Design review of a minibinder against a lipocalin-like protein

The target is a lipocalin-like domain-containing protein from Flavobacteriaceae: MKKVSTLLFASTITLFLLSACSSDDNAPAPQPEPVNHLLGKWKLNTMSIKSYEDGELVGENNDLPVASQITWEYEFKADLSVEYYMAIPAAEFEEKGKGTYSTSGNSITITIDGEPGVFEISKNDADNLHLKMTEEEESGGVIYKEEMEQKFIRK

The starting design is a minibinder of 67 residues: EEERERRRIARLKRRIERKKPRMSPRNREIVDRIIDELFKEVEDDEDDGDAKMFALVFLLPIALFLS

Folding the sequences together gives this model.
């Protein structure tokens, strides 16, 4: 009984919050330009990586020219679907498929085969899309962090 | 400087390897093929730091995204 009642209350609260969010679709926007630069086709141009140990930068590689050997493309569609294409000709690797995406603030979650990947949108304008991800792990008392950025240009 | 970069490369490769058991069988096979082809090419004795990092930078998002 108690567990069922708690679930019903949680569901009711969620429904109210969703309704409130829907009511805000008329909020005045001070922006005279297109608000959704994410839509469309993107191709990977360069990538950067920074590595940290206990907060100290210990290595970085900036704007590696990956597009000369690797193809990575996205198409973000208005229905919240995303198509991807990846190829590494030297490894005879080619993959394409479909997923979904969602955005929240400066964050995008891309889900492929039920596996979500969370990225920060660090830049998005008419011609640029930069997706940043960060991962930490602790090993042997050291906190390692990698900060990776994929820099896409509009196809 | 070169030795520090080599240790960084080795650690990043191990990080990718630790994520493979969580991947689907299909995604694991993709990552294995990329690692085998790209790291085999990089392990040839060459100015290999940039080439190895090139491969890892590509593979890290794949391992995280598809795992």
């Amino acid at each position: 009984m108690k567990k069922v009642s708690t679930l019903l209350f949680a569901s009711t609260i969620t429904l109210f919050l969703l309704s409130a969010c829907s009511s805000d679709d008329n909020a005045p926007a001070p922006q005279p330009e297109p608000v959704n630069h994410l839509l469309g086709k993107w191709k990977l141009n360069t990538m950067s990586i920074k590595s940290y140990e206990d907060g100290e930068l210990v290595g970085e590689n900036n704007d590696l020219p990956v597009a000369s050997q690797i193809t990575w493309e996205y198409e973000f569609k208005a229905d919240l679907s995303v198509e991807y294409y990846m190829a590494i000709p030297a490894a005879e690797f080619e993959e394409k498929g479909k997923g979904t995406y969602s955005t929240s603030g400066n964050s995008i979650t891309i889900t492929i085969d039920g596996e979500p990947g969370v990225f920060e949108i660090s830049k998005n304008d008419a011609d640029n899309l930069h997706l940043k991800m960060t991962e930490e792990e602790e090993s042997g008392g050291v906190i390692y962090k990698e900060e990776m950025e994929q820099k896409f240009i509009r196809k | 400087e070169e030795e520090r970069e080599r240790r960084r490369i080795a650690r990043l490769k191990r990080r990718i390897e630790r994520k493979k058991p969580r991947m689907s069988p299909r995604n694991r096979e993709i990552v294995d093929r990329i690692i085998d082809e790209l790291f085999k090419e990089v392990e040839d004795d060459e100015d290999d730091g940039d080439a190895k990092m090139f491969a890892l930078v590509f593979l890290l998002p794949i391992a995280l995204f598809l795992s």

The site consists mostly of beta strands, with hydrophobic target residues such as Met47, Ile49, Trp72, Ile88 and Met148 alongside acidic ones such as Glu92, Glu95, Glu135, Glu137 and Glu146. The binder's first helix presents basic side chains to the last three glutamates, its second lies along target Ile88 to Glu95, and its third covers the hydrophobic surface. All structures and outcomes here are computed predictions, not laboratory measurements. Each candidate is made from, and compared with, the best design so far.

Candidate 1 is Phe65Met, near the end of the third helix, where the phenylalanine rests against target Ile110, Ile112, Gly117 and Phe119. The substitution is predicted to be tolerated, without gain. Methionine lies against target Phe9 and Trp72 instead, so one set of nonpolar contacts may be standing in for another. The starting design stays in place, as a tie is not carried forward.

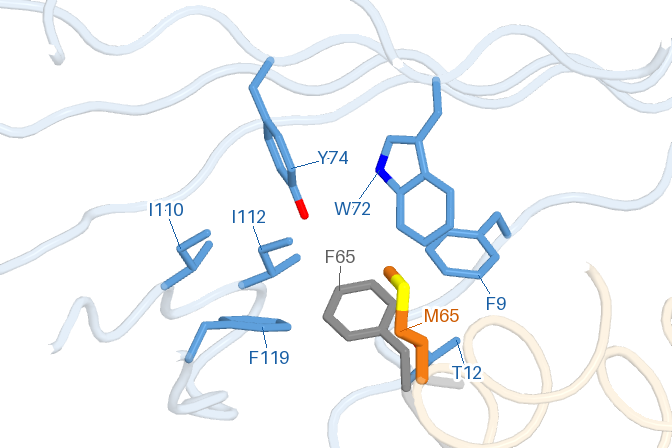
Phe65Met, with the old side chain in gray, the new one in orange and target residues including Phe9, Trp72 and Ile112 in blue. Here and below, any dashes link polar atoms that lie close in one sampled model; some don't hold up in repeat predictions, and the text doesn't count them.

Candidate 2, Asp50Asn, alters a third-helix aspartate that only grazes target Asn61. By the model, it is about as likely to bind as before. The new amide forms a hydrogen bond with that asparagine, but small packing losses elsewhere along the helix may offset it.

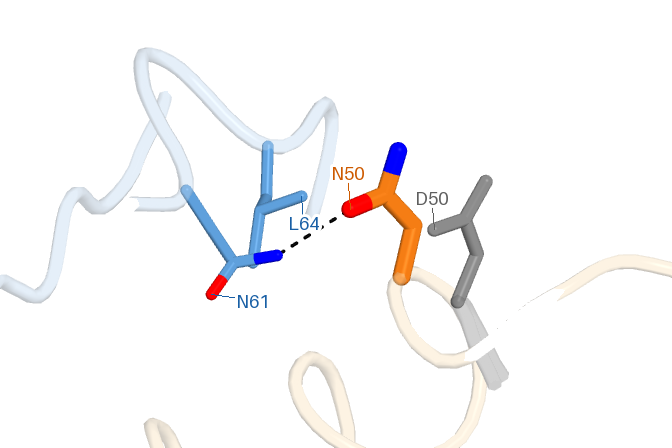
Asp50Asn beside target Asn61 and Leu64.

Candidate 3, Arg11Glu, reverses a charge on the first helix, where the arginine leans on target Tyr144 and forms a salt bridge with Glu146. Predicted binding is essentially unchanged. Glutamate keeps the tyrosine contact and loses the bridge, which suggests that this ion pair is dispensable while the neighboring arginines remain.

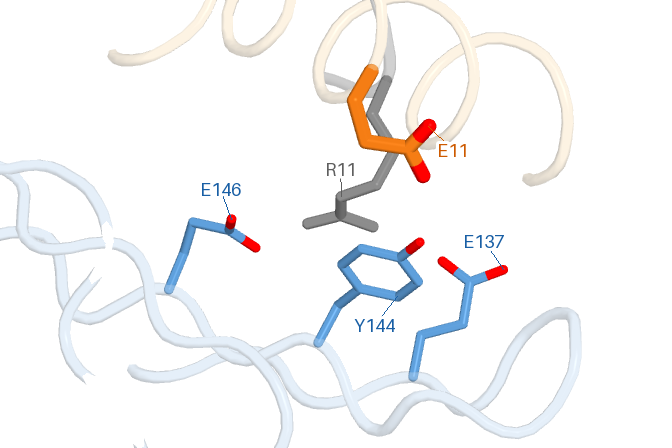
Arg11Glu with target Glu137, Tyr144 and Glu146.

Candidate 4, Glu37Gly, removes a second-helix side chain that touches target Ala91. The predicted effect is neutral. Glycine makes no lasting contact, the binder shifts, and its Arg26 loses a salt bridge to target Glu95. The contacts do not explain why these losses cost so little.

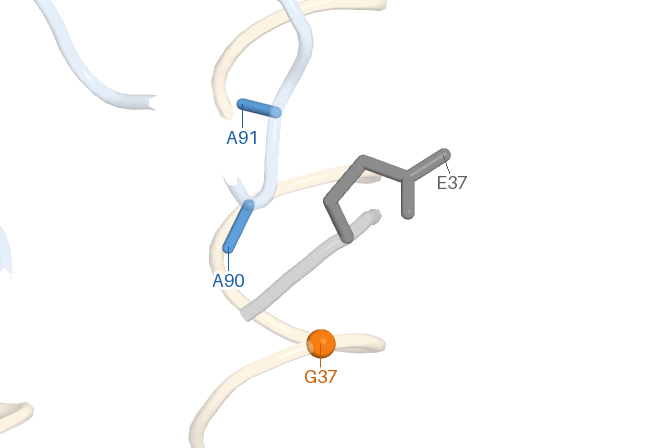
Glu37Gly beside target Ala90 and Ala91.

In candidate 5, Arg26Lys replaces the second-helix arginine that pairs with target Glu95 and Asp113. The model finds it neither more nor less likely to bind. Lysine only just reaches target Glu95, so these salt bridges probably add little, as is common where water competes for charged groups.

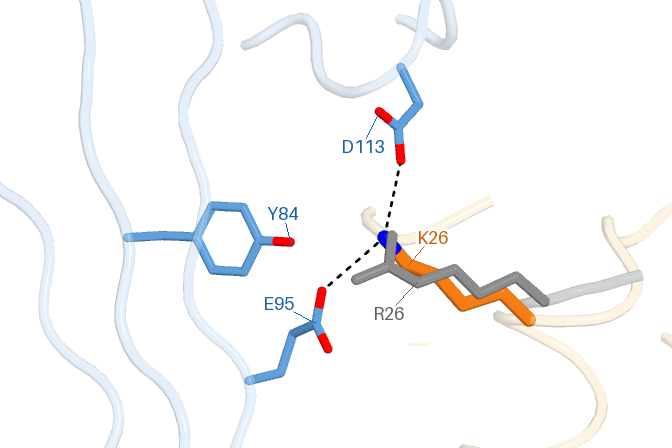
Arg26Lys with target Tyr84, Glu95 and Asp113.

Candidate 6, Phe65His, puts a smaller, more polar ring where phenylalanine meets target Ile110, Ile112, Gly117 and Phe119. It is predicted to be tolerated. Histidine merely brushes target Glu115, Pro116 and Gly117, implying that close hydrophobic packing at this end of the helix is not essential.

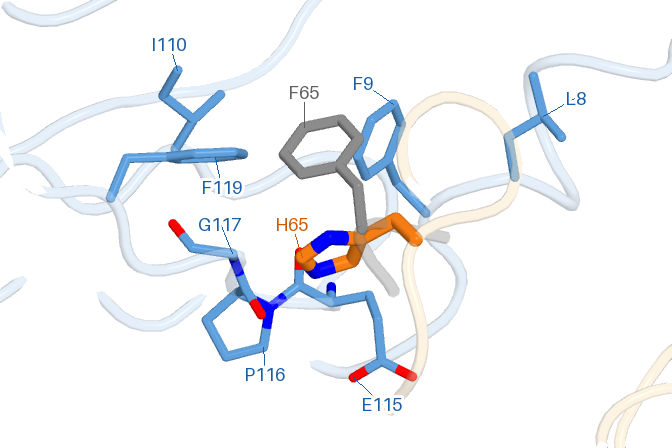
Phe65His with target residues including Glu115, Pro116, Gly117 and Phe119.

Candidate 7, Met53Trp, enlarges a third-helix residue lying against target Ile49 and Asn61. Binding is expected to stay about level. Tryptophan keeps the asparagine contact but not the isoleucine, while binder Pro61 gains target Met148. The added bulk seems to redistribute packing without improving it.

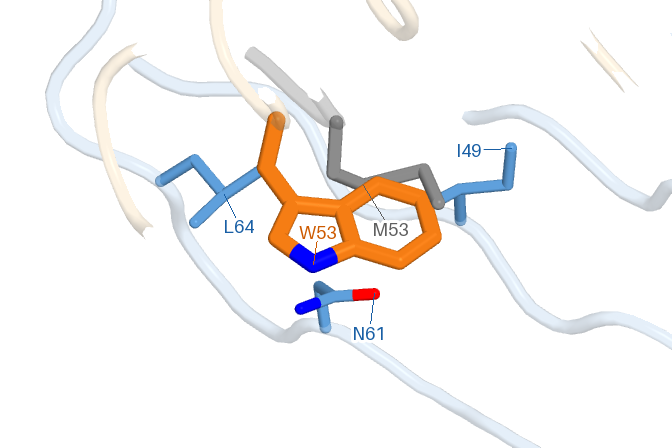
Met53Trp beside target Ile49, Asn61 and Leu64.

Candidate 8 is Arg15His, on the first helix. The arginine forms salt bridges with target Glu135, Glu137 and Glu146 and a hydrogen bond to the Glu135 backbone. The substitution is predicted neither to boost nor to diminish binding. Histidine, shorter and mostly uncharged, touches only target Glu137, with which it forms a hydrogen bond. The helix's other basic residues may be enough to complement this acidic patch.

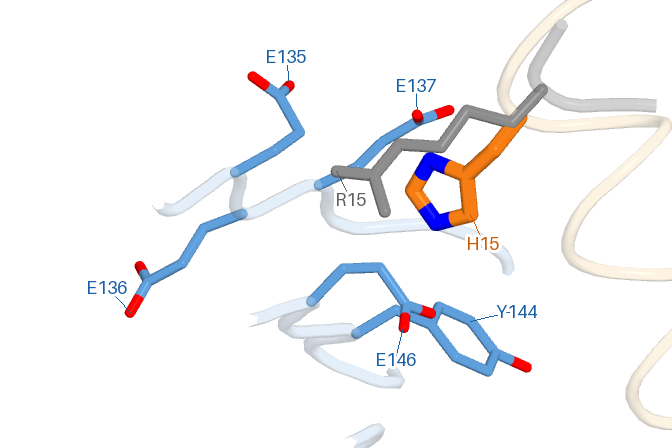
Arg15His with target residues including Glu135, Glu137 and Glu146.

Candidate 9, Phe65Tyr, adds a hydroxyl to the ring that contacts target Ile110, Ile112, Gly117 and Phe119. The modelled likelihood of binding hardly moves. Tyrosine retains target Ile112 and Phe119, and since histidine fares equally well without that packing, the position appears permissive.

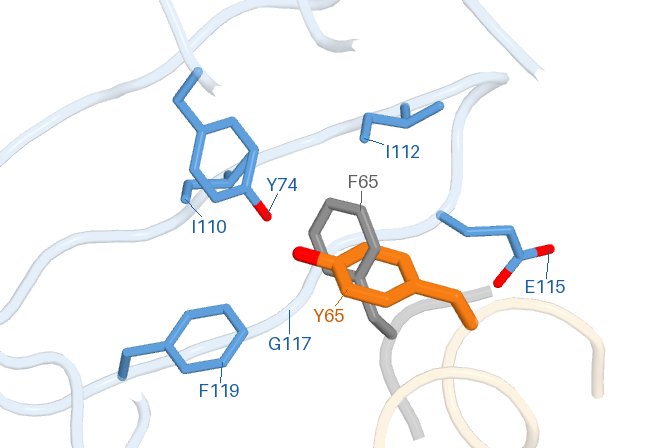
Phe65Tyr with target residues including Ile110, Ile112 and Phe119.

Candidate 10 is Arg33Tyr + Leu60Val. The arginine, on the second helix, skims target Ala91 and Glu92, and the leucine, on the third, sits against target Met148. Together they are predicted to be tolerated, leaving the starting design as the best design so far. Tyrosine settles on target Ala91 and valine still reaches Met148, but binder Glu37 and Leu38 lose their packing. Gains and losses may cancel, though the separate effects are unknown.

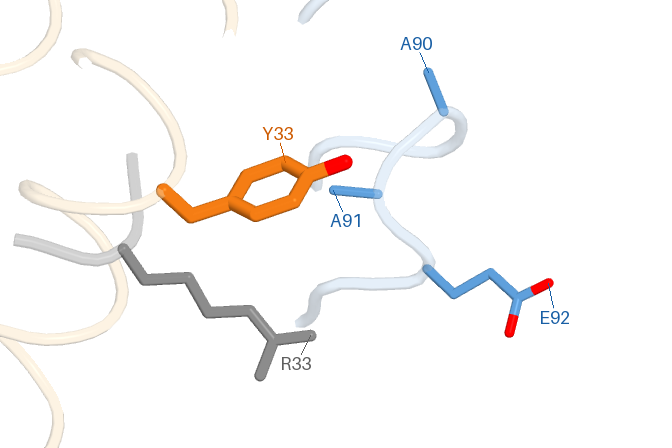
Arg33Tyr beside target Ala90, Ala91 and Glu92.

Candidate 11, Lys19Arg, changes a first-helix lysine that forms a salt bridge with target Glu135. It is predicted to boost binding and becomes the best design so far. Arginine keeps the same partner, and its broad guanidinium group may engage the carboxylate with better geometry. Repacking elsewhere could also contribute: binder Ile34, Phe58 and Ile62 gain target Ala91, Gln69 and Ile70, respectively, although other contacts lapse, including that of binder Phe58 with target Trp72.

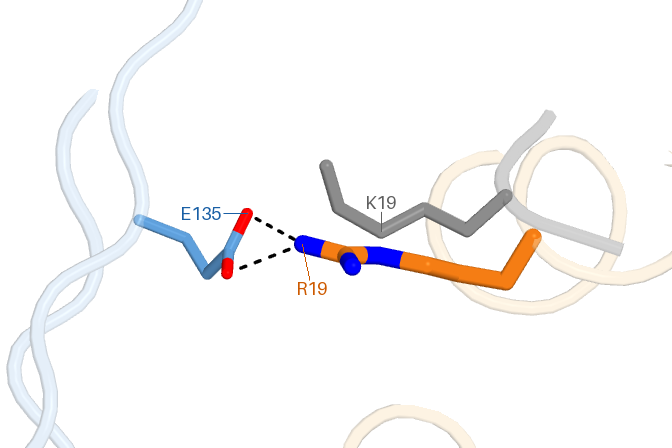
Lys19Arg beside target Glu135.

Candidate 12 adds Arg8Glu + Ile34Asn to the design carrying Lys19Arg. On the first helix, the arginine donates hydrogen bonds to target Ser51 and Asn61 and lies against Gly59; on the second, the isoleucine covers target Ile88 and Ala91. The pair is predicted to be severely damaging and is dropped. The binder adopts a different pose, with the glutamate lacking a stable partner and the asparagine scarcely reaching target Ala91. Placing negative charge near an acidic surface and making a hydrophobic contact polar are both plausible causes, but neither is tested alone.

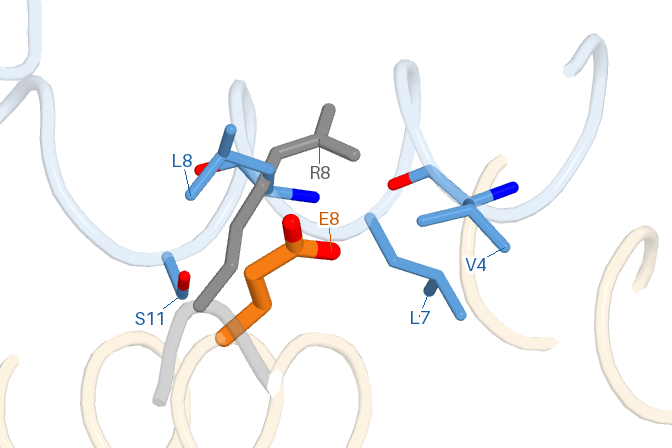
Arg8Glu, with the old binder laid onto the new pose, and target Val4, Leu7, Leu8 and Ser11.

Candidate 13 is Phe65Gln. In the best design so far, the phenylalanine now sits among target Trp72, Tyr84, Met86 and Ile112. Predicted binding is about the same. The pose shifts, and glutamine touches target Ile112 and forms a hydrogen bond with the Ile110 backbone. This end of the helix seems able to accommodate polar and nonpolar side chains alike.

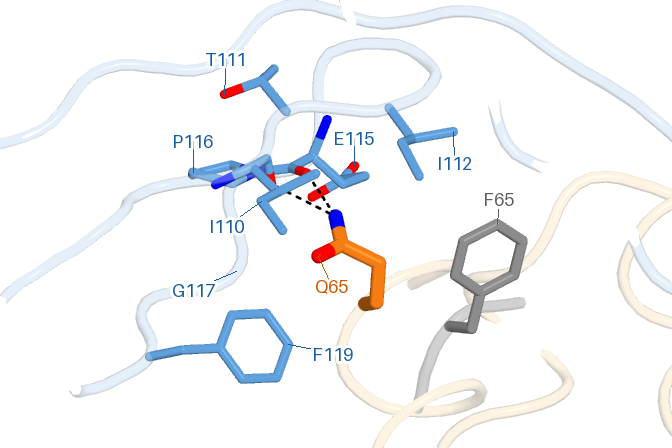
Phe65Gln with target residues including Ile110, Thr111 and Ile112.

Candidate 14, Glu37Asp, shortens the acidic side chain resting on target Ala91. By the model, it makes no clear difference. Aspartate has only a glancing contact with target Ala90, while binder Arg33 gains a salt bridge to target Glu92, perhaps making up for the lost packing.

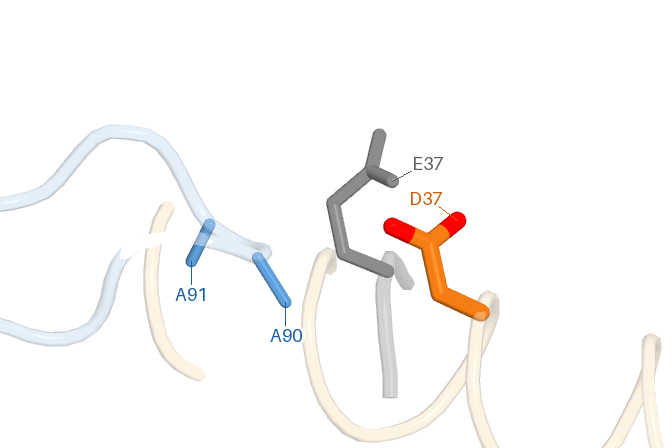
Glu37Asp beside target Ala90 and Ala91.

In candidate 15, Leu64Thr replaces a third-helix leucine that contacts target Met133 and Glu135. It is predicted to be tolerated. The smaller threonine touches both only lightly, and target Glu137 trades its salt bridge with binder Arg15 for one with binder Arg14. The leucine's packing appears to be expendable.

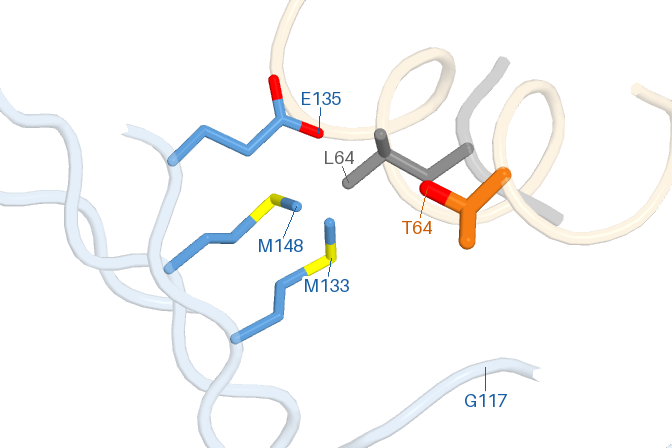
Leu64Thr with target Gly117, Met133, Glu135 and Met148.

Candidate 16, Leu64Met, swaps the same leucine, against target Met133 and Glu135, for a more flexible nonpolar chain. Expected binding holds steady, and the design with Lys19Arg alone stays in place. Methionine keeps the contact with target Met133 yet does no better than threonine, suggesting that little depends on it.

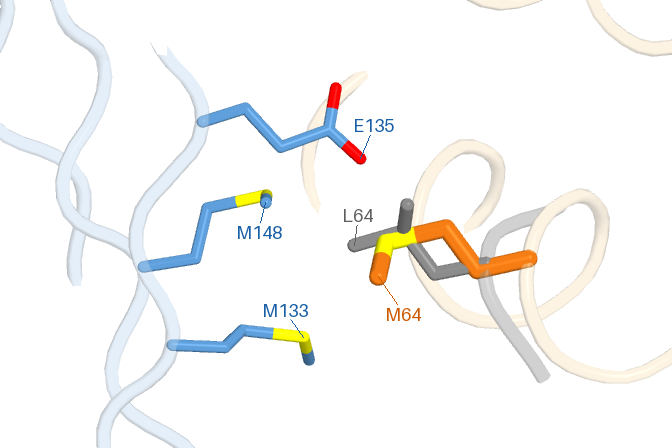
Leu64Met with target Met133, Glu135 and Met148.

Candidate 17, Glu37Met, puts a nonpolar side chain in place of the glutamate on target Ala91. It is less likely to bind, by the model, and is set aside. Methionine touches target Ala90 and Ala91, but the pose shifts: binder Leu12 leaves target Ile49, binder Ile34 leaves target Ala91, and binder Arg15 loses its hydrogen bond to the target Glu135 backbone. The local packing may come at the expense of the wider fit.

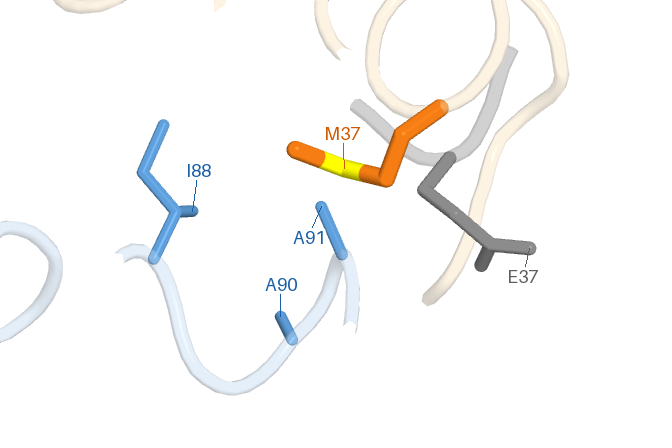
Glu37Met beside target Ile88, Ala90 and Ala91.

Candidate 18, Glu37Lys, reverses the charge of that same glutamate on target Ala91. It is predicted to be advantageous and joins Lys19Arg in the best design so far. Lysine keeps the alanine contact and forms a salt bridge with target Glu92. The pose shifts, adding contacts along the second helix and shedding some along the first. Because glycine and aspartate are neutral and methionine is unfavorable, the benefit probably comes from adding positive charge and not simply from removing the acid.

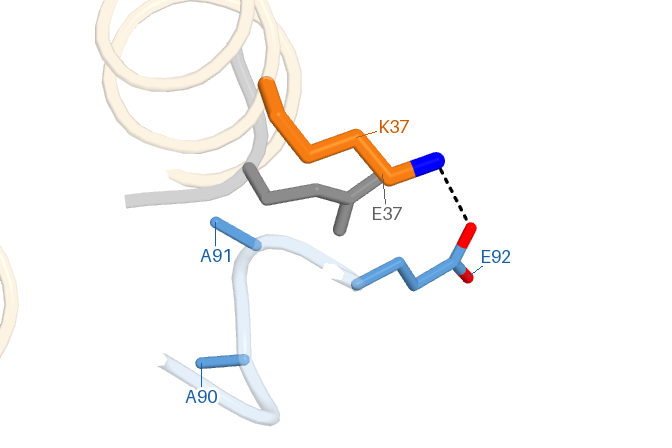
Glu37Lys beside target Ala90, Ala91 and Glu92.

Candidate 19 is Pro21Ala + Leu60Ile. The proline, in the first helix, has no persistent contact with the target, and the leucine lies against target Ile49 and Met148. The pair is predicted to boost binding and is kept. Alanine also stays off the interface, and isoleucine retains only target Met148. As the pose shifts, binder Arg4, Arg8 and Arg11 gain packing against target Val58, Ser51 and Tyr144, respectively, while some second-helix contacts go. Alanine may suit the helix better, or isoleucine may reseat the binder, but neither can be credited alone.

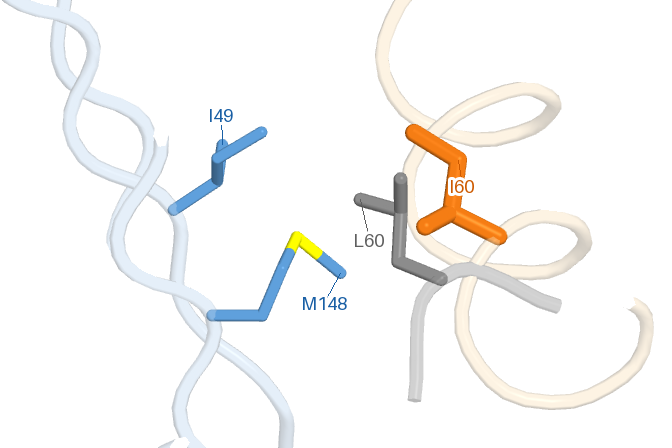
Leu60Ile beside target Ile49 and Met148.

The best design overall carries Lys19Arg + Pro21Ala + Glu37Lys + Leu60Ile: EEERERRRIARLKRRIERRKARMSPRNREIVDRIIDKLFKEVEDDEDDGDAKMFALVFLIPIALFLS

By the model, it is far more likely to bind than the starting design, and its interface is predicted with confidence.

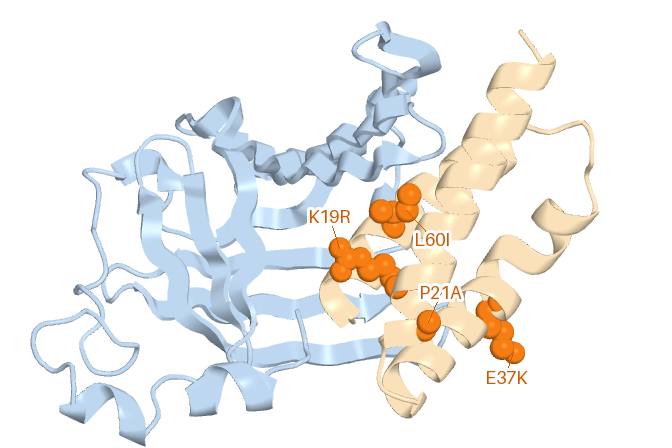
The whole final complex, with the target in pale blue, the binder in pale orange and side chains that differ from the start as orange spheres.

The predictions favor a binder with a hydrophobic third helix supported by basic side chains on the other two. In the final design, binder Phe54, Val57, Phe58, Ile60, Pro61 and Ile62 cover a surface that includes target Met47, Ile49, Leu64, Val66, Ile70, Trp72 and Met148. Apart from position 60, these are never varied, so the case for keeping them nonpolar rests on their modelled contacts. Binder positions 64 and 65 accept both polar and nonpolar replacements, and the single substitutions at 11, 15, 26, 50 and 53 change little.

The clearest predicted preferences are arginine at binder position 19, facing target Glu135, and lysine at position 37, near target Ala91 and Glu92, although the lysine's salt bridge does not persist in the final structure. Alanine at 21 and isoleucine at 60 are favored as a pair. The predictions also favor keeping binder Arg8, for its hydrogen bonds to target Ser51 and Asn61, together with a hydrophobic Ile34 against target Ile88 and Ala91. They argue against making those two positions acidic and polar at once, and against methionine at 37.